The target is the bacterial large ribosomal subunit protein uL24.

Target sequence: MANKIKKGDTVVVLSGKDKGKTGEVTQALPKDGKVVVAGVNVITRHRKPTQQNPQGGLERKEAPLFASKVALADPKTGKPTRVRFETRDGKKVRVAVKSGETING

Starting minibinder sequence: GPEEEEEELEDIEDFYERLQGMLDDFREELAEPGVDRAAVREEYEDAAEALRELIEQYPPRAQRVARRLFREFEREAERLLRQ

Folding the sequences together gives this model.
Amino acid sequence: MANKIKKGDTVVVLSGKDKGKTGEVTQALPKDGKVVVAGVNVITRHRKPTQQNPQGGLERKEAPLFASKVALADPKTGKPTRVRFETRDGKKVRVAVKSGETING
Amino acid sequence: GPEEEEEELEDIEDFYERLQGMLDDFREELAEPGVDRAAVREEYEDAAEALRELIEQYPPRAQRVARRLFREFEREAERLLRQ
């Protein structure tokens, strides 16, 4: 289906603290119904000291979030968009309905 | 035409799957001990607003069906949030 979210897609957060942020899906977790999105749902954790990094310290990373919390983002506006298939140059491509822009993925 | 009708049916199916996924996610969140239910309600209200905007992008024929599915989603989500 054209509206399924996959790795490499640009999405926008629909709700919560990161509402309105856009980012690229870096990982899809289909068994959990979750995705990891660059720059979204960033948490801070403490890294334990190791021989290679004896200082350790605070680290920021993107935590998984429910796939239902995001939608495909219009490439021009960054707003949630519906997507449909279109045939261009003999190939089936995804297109944002509102802007007409191609969605790479 | 037949191609437009097929695309509209696929769009409605995608929308229905999204709504069911959201309900499942809400059920999972609300089942967690110590959940902040007010925060979940806020997330629901934000998501509902975004869904209304997405419905506007459907062809007029499909909007009627999508709004019906959305109303059913709202009814079930409210039931979950009120316990």

Every structure and every effect on binding below is computed, and none is measured.

The first step is G21->A, in the binder's first helix, where glycine only grazes target S68. The mutation likely favors complex formation, and the variant becomes the working design. Alanine makes the same faint contact, so the interface does not explain the gain. Its greater preference for helices may steady the binder.

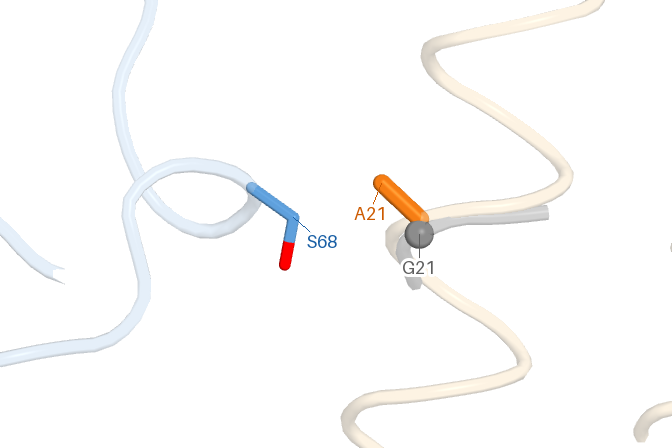
G21->A beside target S68, with the old residue in gray, the new one in orange and target residues in blue. Each close-up shows one of several predicted models, with close polar atoms joined by dashes; the text counts only contacts that most of the models share.

Next comes L54->R/Q57->F, in the second helix. Binder L54 rests against target P80 and T81, while binder Q57 touches target T81 and K98 and hydrogen-bonds to the backbone of P80 and R82. Against the working design, predicted binding is far weaker, and both mutations are dropped. No reliable bound arrangement emerges. Arginine may be unwelcome near the target's positive charges, and phenylalanine cannot make glutamine's side-chain hydrogen bonds.

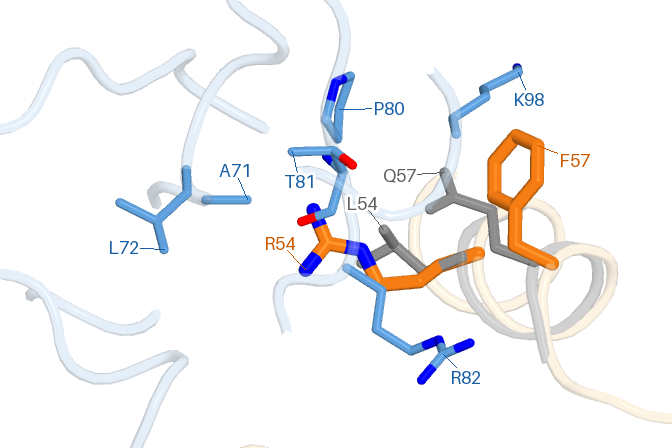
L54->R/Q57->F overlaid on the earlier pose, near target P80, T81, R82 and K98.

D14->Y/Q57->F pairs that same phenylalanine with a change in the first helix, where D14 touches target M1 and hydrogen-bonds to target N3. The pair is worth a look because it is predicted to impair binding severely, and it is set aside. The binder cannot be placed with confidence. Both mutations exchange a polar contact for a bulky ring, and either could be responsible.

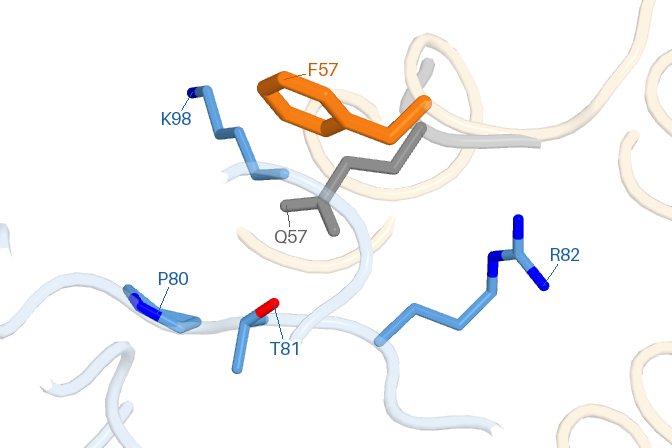
Q57->F overlaid on the earlier pose, among target P80, T81, R82 and K98.

Q57->D, on its own, shortens the side chain that reaches the target backbone at P80 and R82. Benchmarked against the working design, it ranks about equally for predicted binding, so glutamine stays. Aspartate keeps a hydrogen bond from its own backbone to target R82 and forms a salt bridge with target K98. The charge pair plausibly offsets the lost side-chain hydrogen bonds.

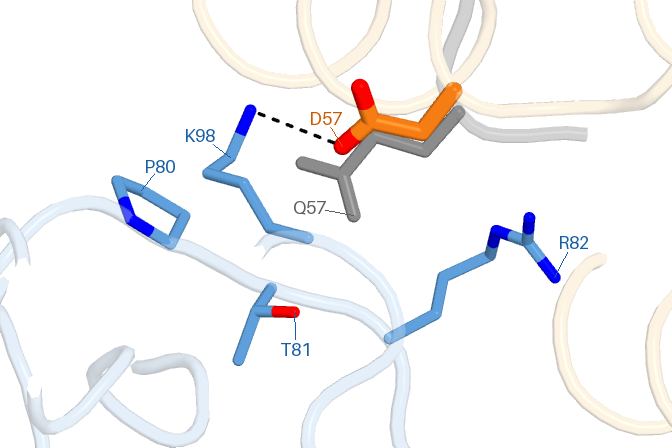
Q57->D with target P80, T81, R82 and K98.

E29->D/Q57->E puts a longer acid at position 57 and shortens E29, a first-helix residue that touches target F66 and pairs with target K69. The combination likely disfavors complex formation strongly and is discarded. The modelled complex is too uncertain to read. D29 may fall short of the lysine, or E57 may fit less well than aspartate does.

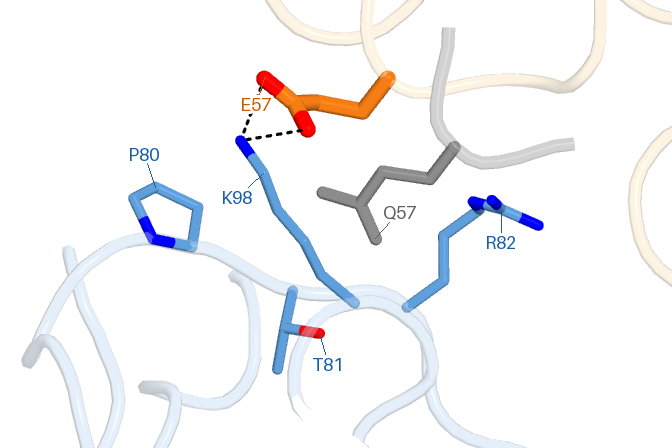
Q57->E with target P80, T81, R82 and K98.

The next step, R18->T/M22->A/A50->F, spans both helices. In the first, R18 hydrogen-bonds to the backbone of target V70 and M22 lies against target S68. In the second, A50 touches target L14. Relative to the working design, computed binding is weaker, and nothing is kept. T18 has no stable partner and A22 scarcely reaches S68, although F50 spreads over target L14, A71 and P80. Trimming the first helix may cost more than the ring supplies.

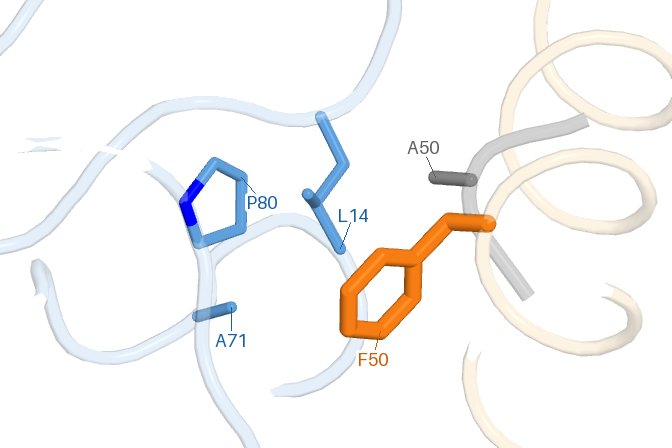
A50->F with target L14, A71 and P80.

A50->R/Y58->R replaces the alanine beside target L14 and a binder loop tyrosine that leans on target R82. What stands out is a large predicted loss of binding, so the working design is unchanged. There is no trustworthy pose to inspect. A reasonable inference is that one arginine brings charge to a nonpolar patch while the other faces a like charge.

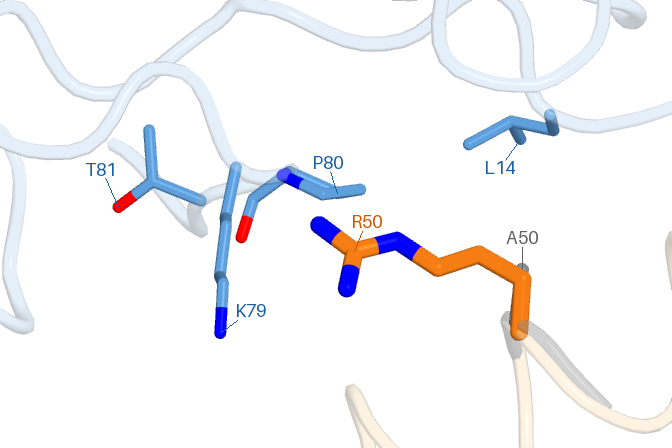
A50->R overlaid on the earlier pose, near target L14, K79, P80 and T81.

L54->Q alone swaps the leucine against target P80 and T81 for a polar side chain of similar size. It ranks far below the working design for predicted binding, and leucine stays. The binder no longer settles into a convincing position. With only one residue changed, the result suggests that nonpolar packing here matters, whether to the interface or to the binder's own fold.

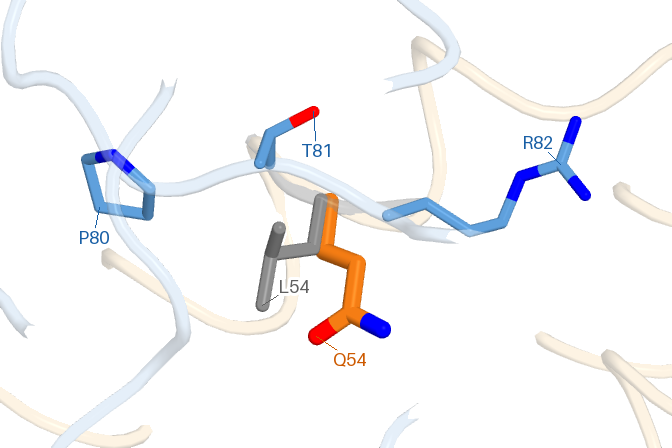
L54->Q overlaid on the earlier pose, near target P80, T81 and R82.

A21->M/A50->N/Q57->E alters the alanines near target S68 and L14, along with the glutamine bonded to the target backbone. Together they likely disfavor complex formation by a wide margin, and none is carried forward. No dependable contacts are available to explain this. Crowding at 21, polarity at 50 and the long acid at 57 are all candidates.

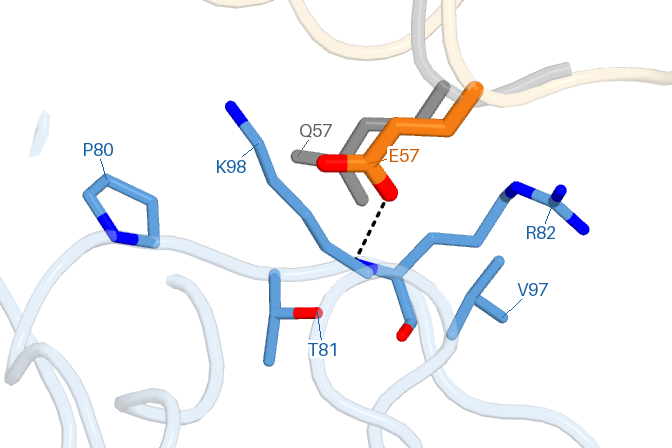
Q57->E with target P80, T81, R82, V97 and K98.

Now consider M22->F/D25->S/L54->M. Binder M22 touches target S68, binder D25 hydrogen-bonds to that serine and lies against target F66, and binder L54 meets target P80 and T81. Compared with the working design, expected binding is much weaker, and the variant is dropped. Its placement is unresolved. Serine may be too short to stand in for aspartate, and the two nonpolar swaps change shape, so the blame cannot be assigned.

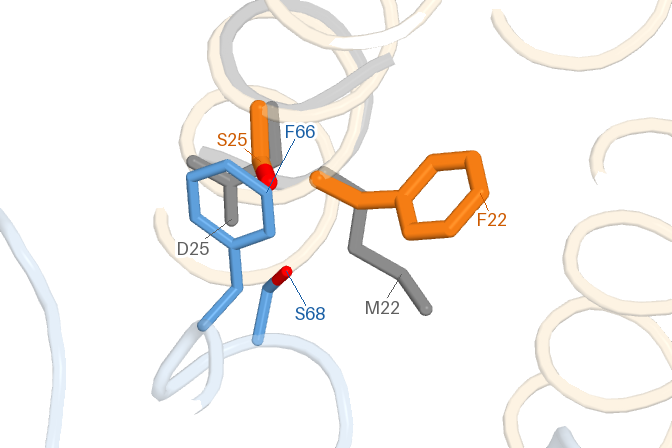
M22->F and D25->S overlaid on the earlier pose, near target F66 and S68.

D25->A isolates one of those positions, removing the carboxylate beside target F66 and S68. This step deserves attention because a single mutation sharply impairs predicted binding, and D25 is retained. No credible complex is found. Alanine suits a helix, so the loss more plausibly reflects the missing hydrogen bond or negative charge than damage to the fold.

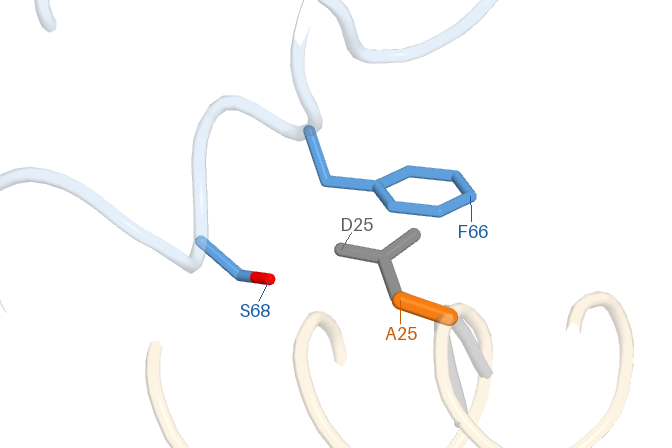
D25->A overlaid on the earlier pose, near target F66 and S68.

E49->I/A50->I changes neighbors in the second helix, where E49 forms a salt bridge with target K19 and A50 touches target L14. Set beside the working design, the variant ranks lower for modelled binding and is not kept. I50 reaches target L14 and P80, but I49 makes no lasting contact. The extra packing apparently fails to repay the lost salt bridge, and branching close to the backbone may also strain the helix.

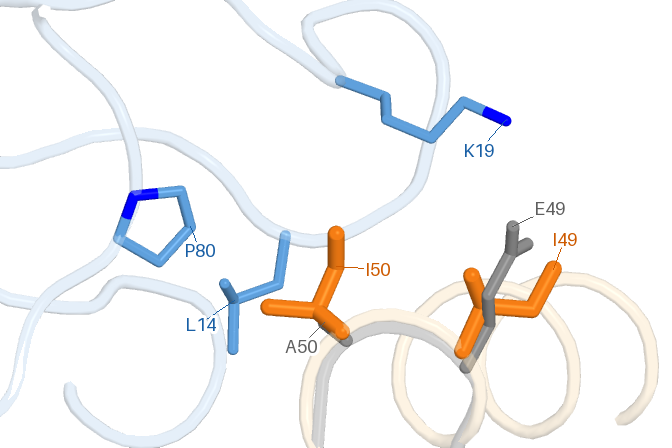
E49->I/A50->I with target L14, K19 and P80.

E43->D/A50->F shortens the second-helix acid paired with target K69 and again enlarges the alanine on target L14. The pair likely favors complex formation, and both join the working design. D43 keeps the salt bridge, touches target S15 and hydrogen-bonds to the backbone of target G16. F50 covers target L14, A71 and P80. Elsewhere, binder L54 shifts from target P80 toward R82, and binder R18 loses its bond to target V70, which thus seems dispensable. The new hydrogen bond and the broader nonpolar cover may both help.

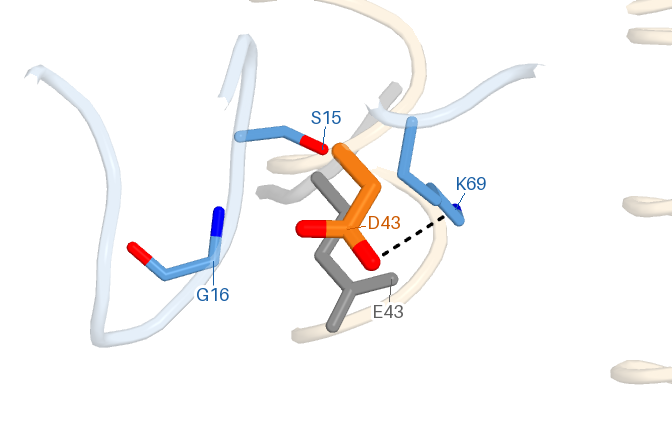
E43->D with target S15, G16 and K69.

In E10->Q/Q57->D, the first-helix glutamate has no regular target partner, while Q57 now contacts target R82 and K98. Versus the working design, predicted binding is stronger, and both mutations are adopted. D57 again forms a salt bridge with K98, and Q10 stays unengaged. Binder D46 gains a hydrogen bond to the backbone of target G16, while binder F50 lets go of target A71. Since Q57->D was neutral earlier, the gain may come from Q10, the changed background or the combination.

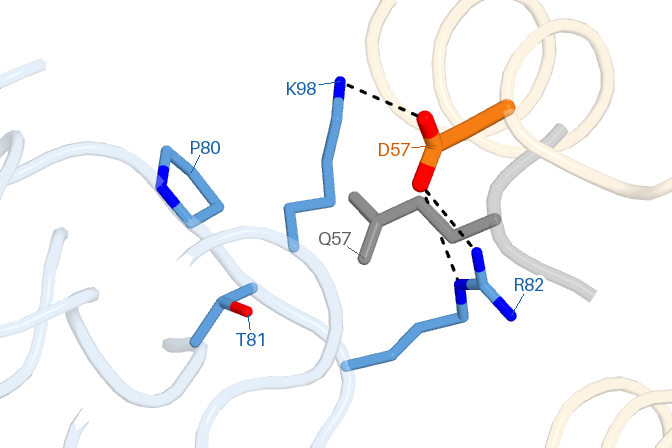
Q57->D among target P80, T81, R82 and K98.

D46->Y/F50->M acts on the second helix. D46 touches target S15, bonds to the G16 backbone and pairs with target K19, while F50 lies on target L14 and P80. The result is instructive because predicted binding falls steeply, and neither mutation is kept. M50 retains the ring's partners, but Y46 rests on target L14, K19 and G20 without the acid's polar bonds. The binder shifts, picking up contacts elsewhere but pulling its D25 away from target F66 and S68. Replacing a compact acid with a large ring may be what displaces it.

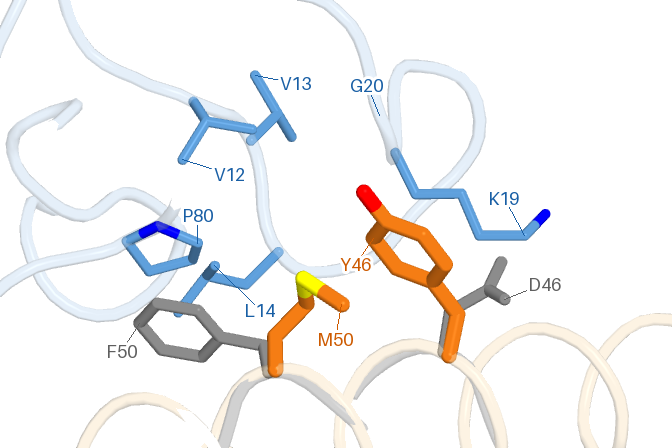
D46->Y/F50->M near target L14, K19, G20 and P80, with the old binder overlaid on the new pose.

D43->G/E49->R removes two binder acids, the first engaged with target G16 and K69 and the second with target K19. Judged against the working design, the variant ranks far lower for predicted binding and is discarded. Its binding geometry is uncertain. Glycine probably forfeits a salt bridge and loosens the helix, while arginine would put positive charge next to a lysine.

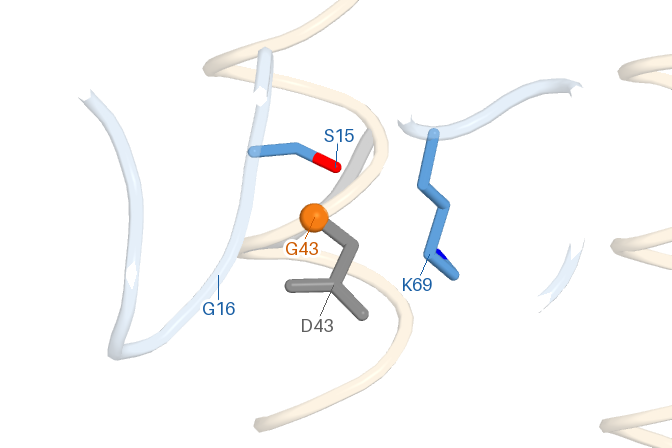
D43->G overlaid on the earlier pose, near target S15, G16 and K69.

E7->D/D14->N/D24->R lies wholly in the first helix. E7 pairs with target R84, D14 hydrogen-bonds to target N3, and D24 has no consistent target contact. The trio likely favors complex formation and enters the working design. D7 keeps the salt bridge, and R24 stays free of the target. N14 bonds through its backbone to N3 and also reaches the backbone of target V83, while binder Q10 gains a bond to the backbone of target F85. Amides can donate hydrogen bonds where carboxylates cannot, which may suit this strand, though no single mutation can be credited.

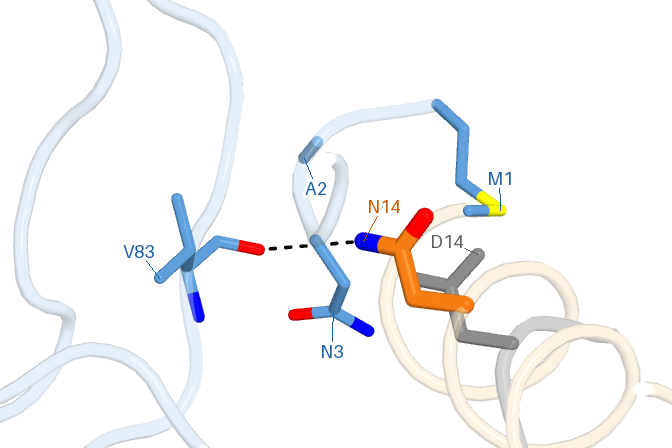
D14->N with target M1, A2, N3 and V83.

M22->S/D46->Q shrinks a methionine that now only brushes target L14 and S68, and neutralizes the aspartate at target S15, G16 and K19. Next to the working design, computed binding is weaker, so both are left out. S22 skims S68, and Q46 keeps the packing and the backbone hydrogen bond. However, target K19 loses its salt bridges to both binder positions 46 and 49, a plausible cause of the decline. Binder R18 regains its bond to target V70 without rescuing the variant.

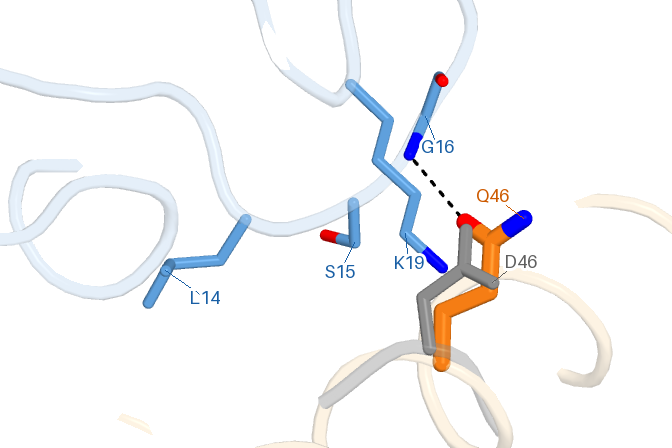
D46->Q with target L14, S15, G16 and K19.

The best design overall carries E7->D/E10->Q/D14->N/G21->A/D24->R/E43->D/A50->F/Q57->D. It ranks far above the start for predicted binding, and its interface is modelled with confidence.

Final sequence: GPEEEEDELQDIENFYERLQAMLRDFREELAEPGVDRAAVREDYEDAAEFLRELIEDYPPRAQRVARRLFREFEREAERLLRQ

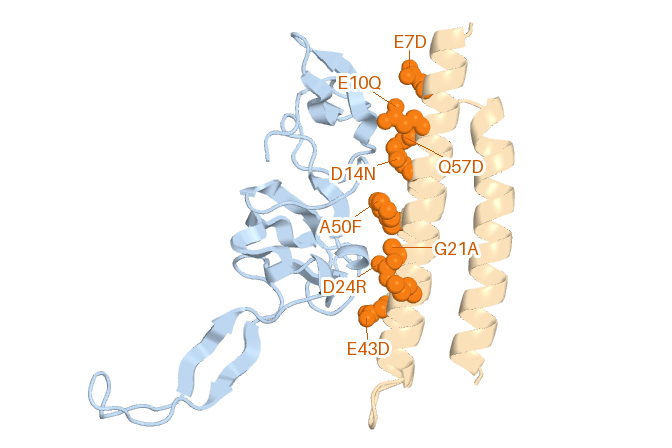
The final complex, with the target in pale blue, the binder in pale orange and side chains that differ from the start as orange spheres.

Against this target, the predictions favor a binder that presents acids to lysines and arginines. Binder D7 and D11 meet target R84, with D11 also reaching target R82. Binder E29 and D43 share target K69, binder D46 and E49 share target K19, and binder D57 pairs with target K98, although glutamine does about as well there in a direct comparison.

They also favor compact hydrogen-bonding side chains. The clearest case is binder D25 at target S68. Binder D43 and D46 at the target's G16 backbone, and the amides Q10 and N14 along its V83 to F85 strand, have support only from combined mutations. For packing, the preferred binder has phenylalanine at 50 over target L14 and P80, leucine at 54 and tyrosine at 58 against target R82, and alanine rather than glycine at 21.

The predictions argue most directly against alanine at binder position 25 and glutamine at 54. With less certainty, because the mutations come in groups, they discourage replacing M22, shortening E29, removing the acids at 43, 46 or 49, putting phenylalanine or glutamate at 57, and turning arginines toward this positively charged surface from 49, 50, 54 or 58.